Biochemist: The target is the aspartate carbamoyltransferase regulatory chain: MAKETQLQVEAIKNGTVIDHIPAQIGIKVLKLFSMHKSQQRVTIGLNLPSSALGHKDLLKIENVFISEEQASKLALYAPHATVNQIEDYQVVKKLPLELPEQVNNVFECPNTNCITHGEPVESSFKVFEKKNDIRLKCKYCEKVFSREIVTER

The starting binder is: DEEEEEEEEEEALSKLSPETLEDLAEILDDLMDDDDSEFFKDFFGNITIIFPDDDNGKYFILPGSEFPAFLKFAKKYKRRRRKKKKQ

This is the structural model for those sequences.
Amino acid sequence: MAKETQLQVEAIKNGTVIDHIPAQIGIKVLKLFSMHKSQQRVTIGLNLPSSALGHKDLLKIENVFISEEQASKLALYAPHATVNQIEDYQVVKKLPLELPEQVNNVFECPNTNCITHGEPVESSFKVFEKKNDIRLKCKYCEKVFSREIVTER
Amino acid sequence: DEEEEEEEEEEALSKLSPETLEDLAEILDDLMDDDDSEFFKDFFGNITIIFPDDDNGKYFILPGSEFPAFLKFAKKYKRRRRKKKKQ
Repeated sequence: MAKETQLQVEAIKNGTVIDHIPAQIGIKVLKLFSMHKSQQRVTIGLNLPSSALGHKDLLKIENVFISEEQASKLALYAPHATVNQIEDYQVVKKLPLELPEQVNNVFECPNTNCITHGEPVESSFKVFEKKNDIRLKCKYCEKVFSREIVTER
Repeated sequence: DEEEEEEEEEEALSKLSPETLEDLAEILDDLMDDDDSEFFKDFFGNITIIFPDDDNGKYFILPGSEFPAFLKFAKKYKRRRRKKKKQ
């Protein structure tokens, strides 16, 4: 009998649960939002079993609610994650993850000849999806890169 | 045998990918680099890590009070990977 063993994690009264994060990505999400430095309780589930992903990461953040801007940034790392807003132990809202149209000062341009490496300008990329792959077009050199080869600042 | 105990703890934690282990260690190391050790206690007291134990339906729970021991493991793990690459 194939029975998925569910993680018994303490429920939170108010806050945010980010579920269905691909394994290995949950720590990056924690870093992205600096949640580890908050004064609120944070529970991190790492490499949990998932019928949809095989393995997943999960974040439970007490008394913190994710903005739409933060959800857009999350989409760059975990486009299929679910963001659940919890109030009084109930899911009251699920935030949609939508790719932002543009990101500034988040990524470093891979083109070493780009002016962003030699001048005091913020990096800027247009974001779009092509063939289920996230692409970044640099505002300055106009080259297009796959999200996976672009490093963060 | 302090080294032998660390190897047993290392096996339990090795279920995490090397990348996840290193990323988590960096975050916890940032917390330990704060100027005030009592400030550390506040940060660590708010973070709990849960990960599975060998697909048998059990989970390890790593409360913030155990983060120093985790960092010791992560540091030892990095040294072993570095040696392995050189050989």

Structural biologist: Every structure and outcome here is computed rather than measured, with each effect judged by comparing predicted interfaces.

Biochemist: What does Asp23Asn + Ile47Tyr do to the binder?

Structural biologist: It is predicted to be neutral, so the starting design remains the parent, our best so far. Binder Ile47 only grazes target Val42 and Ile44, whereas tyrosine rests against both and His36, hydrogen-bonding to that histidine's backbone. Position 23 makes no lasting contact. The pose shifts, and the added contacts bring no net gain.

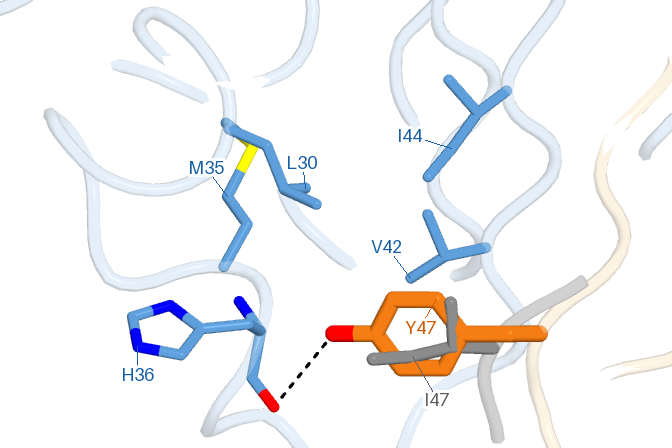
Ile47Tyr, with the old side chain gray, the new one orange, and target residues including His36, Val42 and Ile44 blue. In every panel, a dashed line is a polar contact in that particular model; only those that persist from model to model count as bonds in the text.

Biochemist: What about Leu31Thr + Thr48Ser?

Structural biologist: That scores below the parent. Binder Ser48 keeps the backbone hydrogen bonds to target Val42 and Ile44, while position 31, previously unengaged, brushes target Gln24 and Ile27. The binder shifts, trading some contacts for others, and neither swap can be blamed alone.

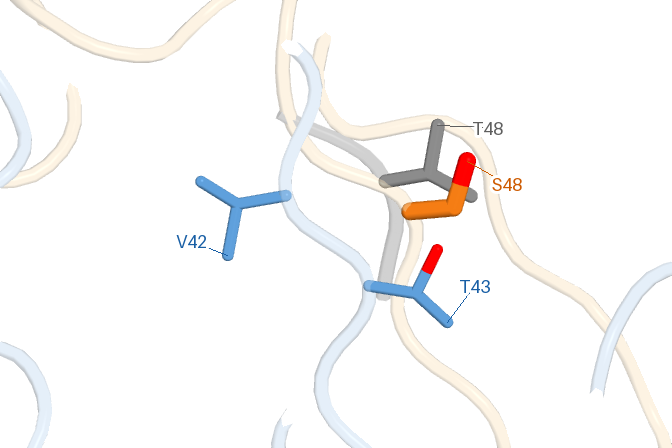
Thr48Ser beside target Val42 and Thr43.

Biochemist: And Phe43Tyr + Pro52Tyr?

Structural biologist: The predicted effect is positive, and this becomes the parent. In the binder's first strand, Pro52 lies against target Asn47. Tyr52 hydrogen-bonds through backbone to target Leu46 and Asn47 and reaches Leu48 and Pro49 as the pose shifts. Proline lacks a backbone NH, so replacing it plausibly extends the strand pairing. Position 43 has no steady contact, though its contribution is not isolated.

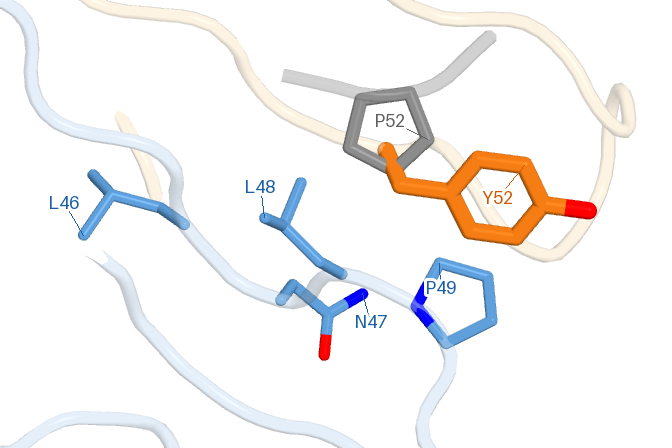
Pro52Tyr with target Leu46, Asn47, Leu48 and Pro49.

Biochemist: How does Phe39Gln + Ile49Val fare?

Structural biologist: It is predicted to be tolerated, but is not kept. Binder Val49 covers target Ile44 and Leu46 as isoleucine does, and position 39 gives up only a faint touch on target Lys37.

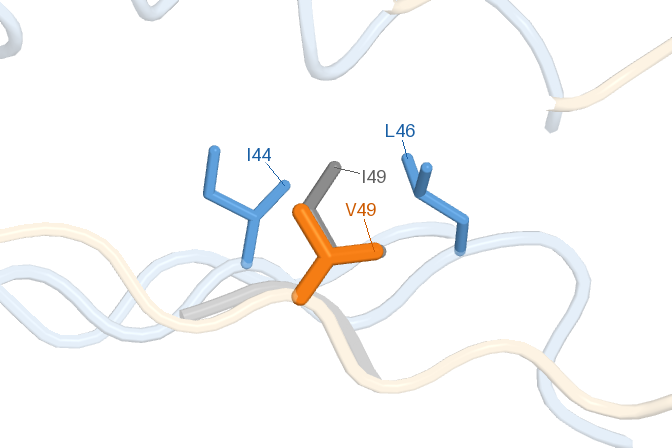
Ile49Val beside target Ile44 and Leu46.

Biochemist: What happens with Leu31Phe + Ile61Phe?

Structural biologist: The pair is predicted to be deleterious and is dropped. Either residue at binder position 31 meets target His36, and Phe61 adds only a glancing contact with target Gln8. Binder Asp30 loses its salt bridge and hydrogen bond to target Lys31, perhaps because added bulk disturbs the second helix.

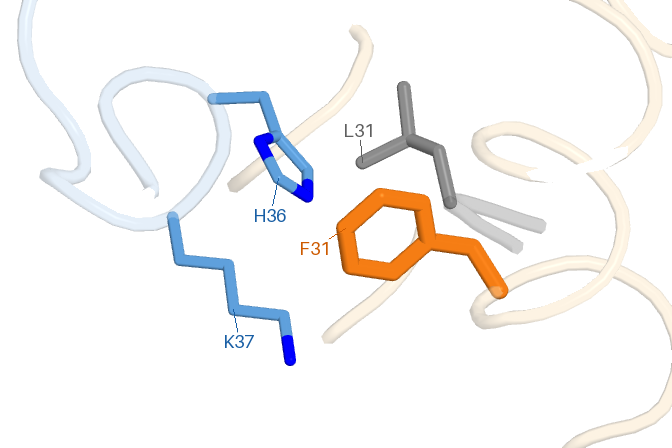
Leu31Phe near target His36 and Lys37, with the old binder laid onto the new pose.

Biochemist: And Asp30Glu + Ile50Val?

Structural biologist: It scores level with the parent, which stays. Binder Glu30 keeps the hydrogen bond to target Lys31 and reaches target Ile27, but loses the salt bridge. The shorter Val50 lets go of target Thr43 while preserving the backbone pairing with Ile44 and Leu46.

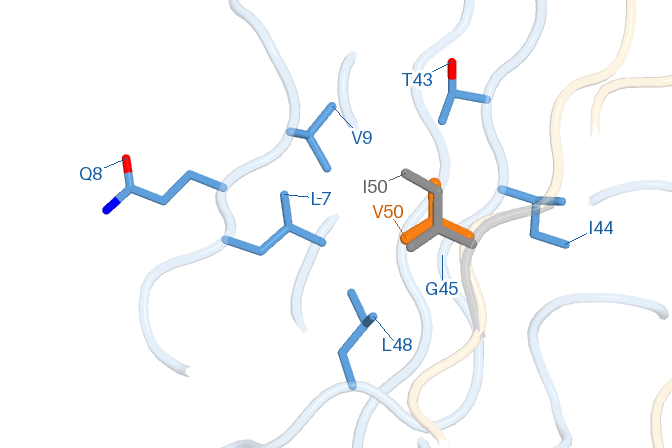
Ile50Val among target residues including Leu7, Thr43 and Ile44.

Biochemist: What does Leu24Ser + Ile61Phe give?

Structural biologist: The predicted effect is negative. Binder position 24 loses a light touch on target Leu46, and Phe61 gains one on target Leu7. Binder Ile47 and Phe51 part from target His36 and Asn47, respectively. Both trials containing Ile61Phe fall below the parent, which makes it suspect without isolating it.

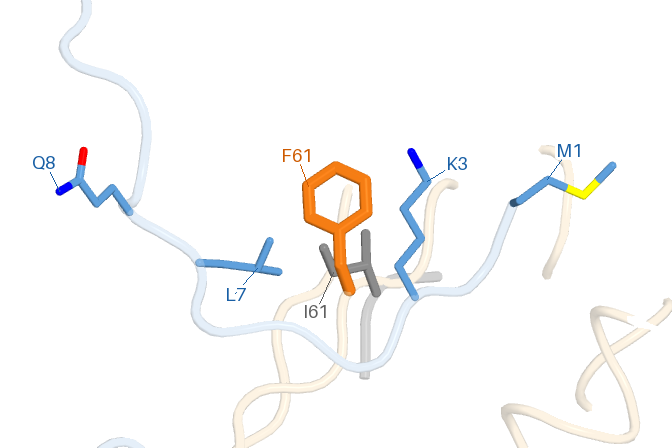
Ile61Phe with target Met1, Lys3, Leu7 and Gln8.

Biochemist: What about Ile27Ala alone?

Structural biologist: It is predicted to be beneficial and is carried forward. The binder's isoleucine, in the second helix, presses against target Ile27 and Leu46, which alanine scarcely reaches. Meanwhile binder Asn46 settles against target Gln39 and Gln40. A smaller side chain may let the binder seat better, although the local contacts alone do not explain the gain.

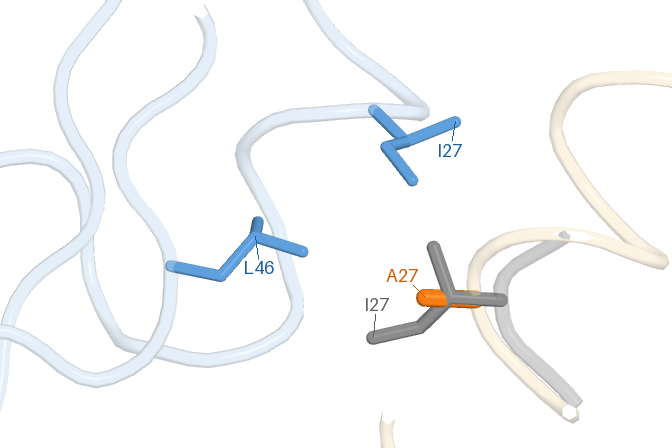
Binder Ile27Ala facing target Ile27 and Leu46.

Biochemist: And Phe40Tyr?

Structural biologist: This swap is predicted to be neutral and is left behind. Binder Phe40 leans on target Lys37, while tyrosine finds no steady partner, suggesting that this contact is dispensable.

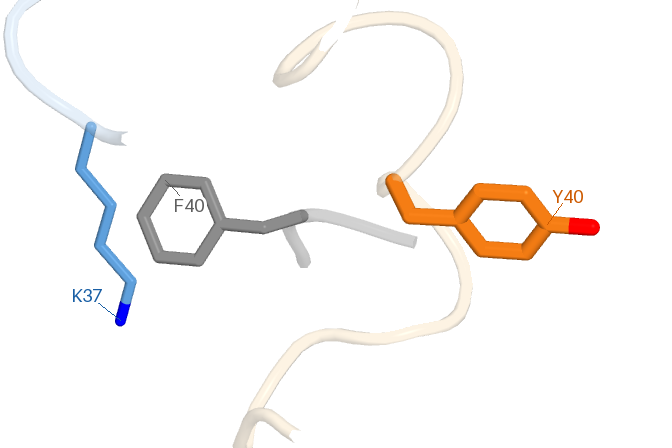
Phe40Tyr near target Lys37.

Biochemist: How does Asn46Gln + Tyr52Gln compare?

Structural biologist: It scores below the parent. Binder Gln46 stays paired with target Val42 but exchanges Gln39 for Arg41. Gln52 loses tyrosine's hydrogen bonds to target Leu46 and Asn47 and only skims Pro49, while binder Asp54 releases target His55. Glutamine also has a backbone NH, so the ring may help hold the strand in place, though either swap could be responsible.

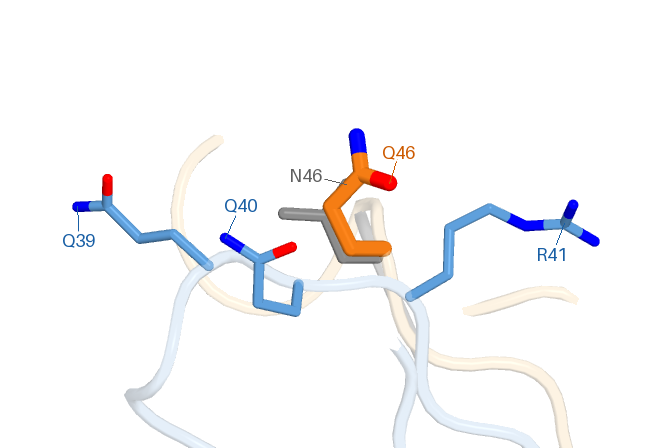
Asn46Gln with target Gln39, Gln40 and Arg41.

Biochemist: What does Ile49Val do by itself?

Structural biologist: The predicted effect is negligible, and the parent stands. Both side chains sit against target Ile44 and Leu46, so a smaller branched hydrophobic residue seems sufficient.

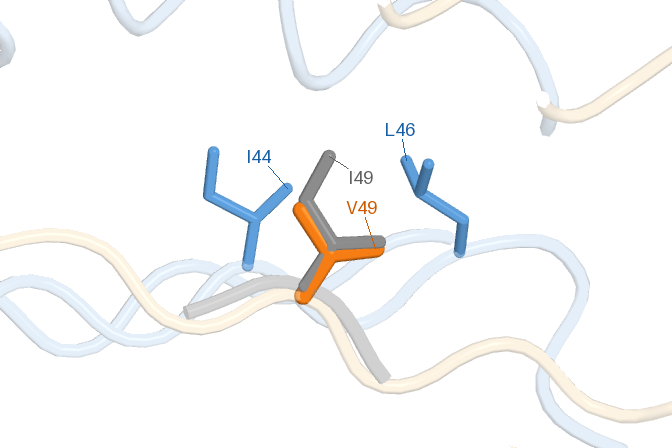
Ile49Val with target Ile44 and Leu46.

Biochemist: And Asp30Glu + Phe44Ala?

Structural biologist: It is predicted to be advantageous and becomes the parent. Binder Glu30 retains the hydrogen bond to target Lys31 and adds contact with target Ile27. Binder Leu31 now reaches target Ile44, and binder Asp33 forms a salt bridge with target Lys31. Binder position 44 has no steady contact either way. Since Asp30Glu brings no gain in its earlier pairing, Phe44Ala may help indirectly, but neither is tested alone.

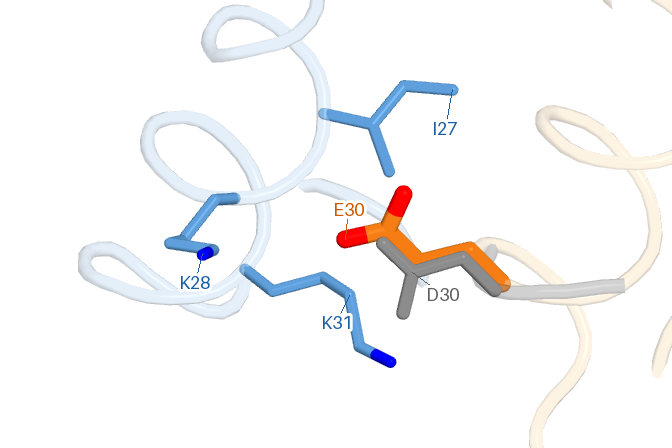
Asp30Glu beside target Ile27, Lys28 and Lys31.

Biochemist: How does Ile49Val fare on this parent?

Structural biologist: Again it is predicted to be tolerated, and isoleucine stays. Valine preserves the nonpolar contacts with target Ile44 and Leu46.

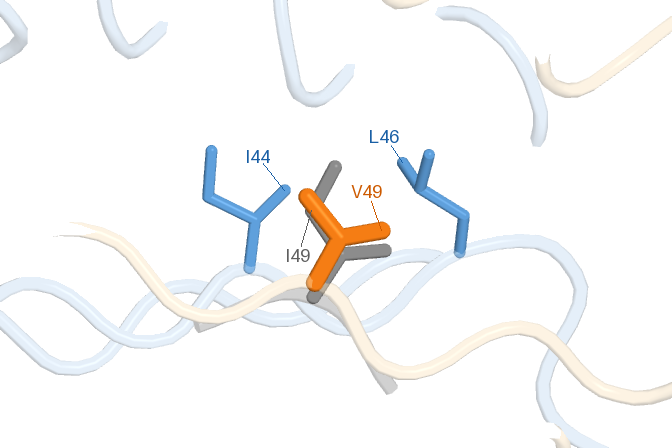
Ile49Val next to target Ile44 and Leu46.

Biochemist: What about Asp23Leu + Arg80Glu?

Structural biologist: It scores about the same as the parent and is not adopted. Neither original residue engages the target. Binder Leu23 just brushes target Gln24, and Glu80 has no partner, which probably explains why reversing that charge matters little.

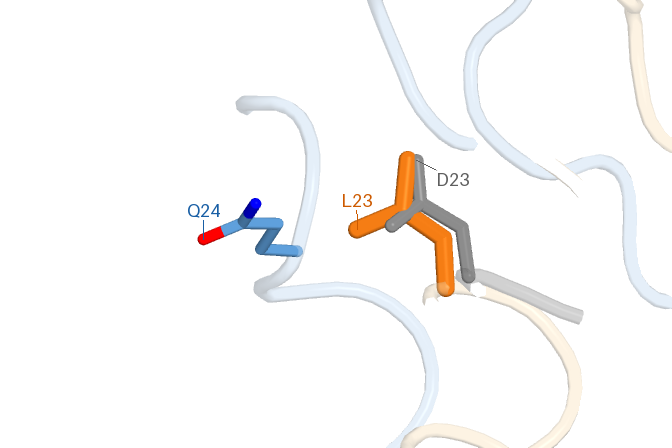
Asp23Leu near target Gln24.

Biochemist: And Leu31Glu?

Structural biologist: It is predicted to be severely damaging and is discarded. Binder Leu31 nestles among target Ile27, His36 and Ile44. Glutamate keeps only Ile27 of these, hydrogen-bonds to the backbone of target Gln24, and lies near the like-charged target Asp57. The pose shifts, and binder Glu30 and Asp33 lose target Lys31. Lost hydrophobic packing and charge repulsion probably both contribute.

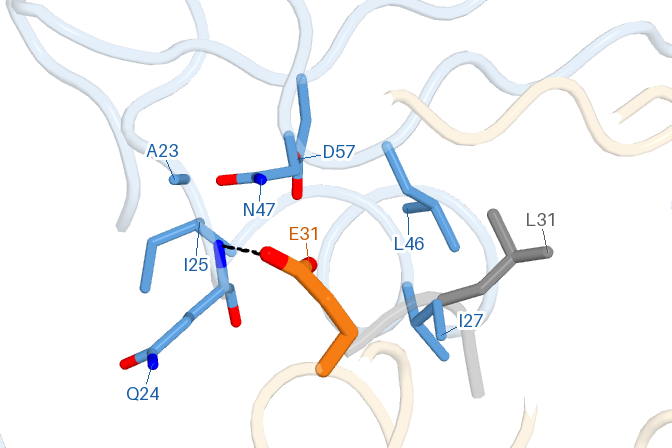
Leu31Glu with target residues including Gln24, Ile27 and Asp57, with the old binder laid onto the new pose.

Biochemist: What comes of Asp23Leu + Ile50Val?

Structural biologist: The pair is predicted to be neutral, leaving the parent in place. Binder Leu23 again gains a faint touch on target Gln24. Val50 loses target Leu7 and Thr43 but keeps its backbone bonds to Ile44 and Leu46, suggesting that pairing matters more here than side-chain reach.

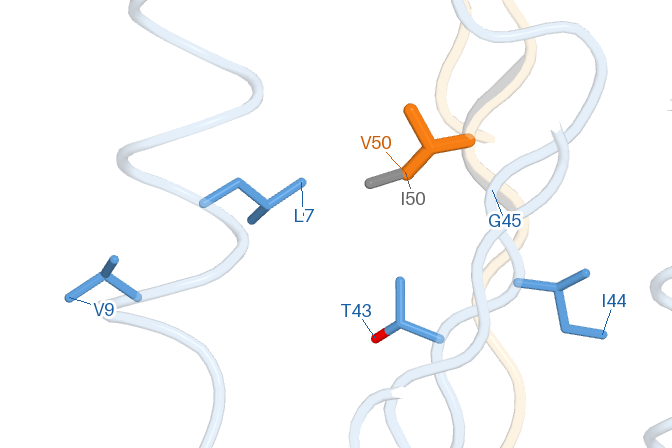
Ile50Val near target residues including Leu7, Thr43 and Ile44.

Biochemist: And Lys15Asn + Glu66Lys?

Structural biologist: It scores on a par with the parent and is not kept. These positions, in the binder's first and fourth helices, make no lasting target contact before or after.

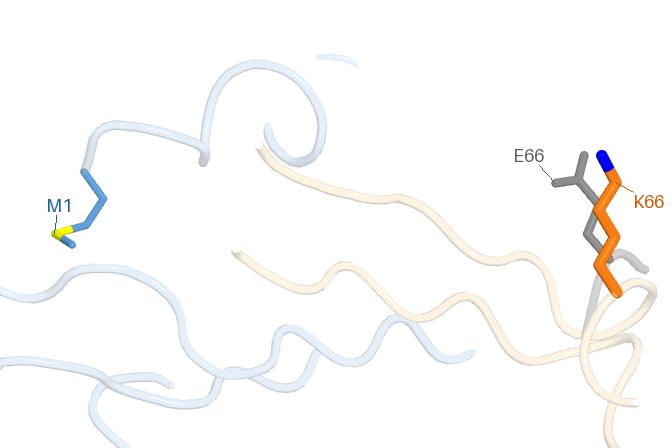
Glu66Lys with target Met1.

Biochemist: Which design is best overall?

Structural biologist: The one carrying Ile27Ala + Asp30Glu + Phe43Tyr + Phe44Ala + Pro52Tyr, which scores far above the start and has a confidently predicted interface. Its sequence is: DEEEEEEEEEEALSKLSPETLEDLAEALDELMDDDDSEFFKDYAGNITIIFYDDDNGKYFILPGSEFPAFLKFAKKYKRRRRKKKKQ

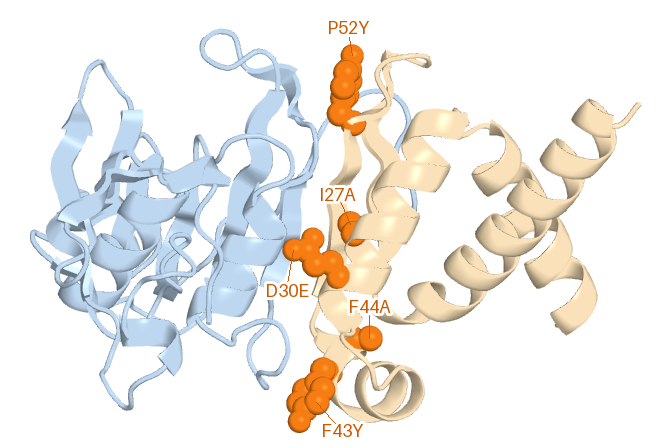
The whole final complex, with the target pale blue, the binder pale orange, and side chains that differ from the start as orange spheres.

Biochemist: What does this target want from a binder?

Structural biologist: The predictions favor an extended strand pairing, with binder positions 46, 48, 50 and 52 hydrogen-bonded to the backbone of target Val42, Ile44 and Leu46. Branched hydrophobic residues suit binder positions 49 and 50, where isoleucine and valine both serve. The preferred combination at the ends is Asn46, beside target Gln39 and Gln40, and Tyr52, against target Pro49.

Around the binder's second helix, they favor a small residue at 27, leucine at 31 against target Ile27, His36 and Ile44, and acidic residues at 30 and 33 near target Lys31. Above all, they disfavor a negative charge at binder position 31. Less certainly, since the evidence comes from paired swaps, they argue against threonine or phenylalanine there, phenylalanine at 61, and glutamines at 46 and 52.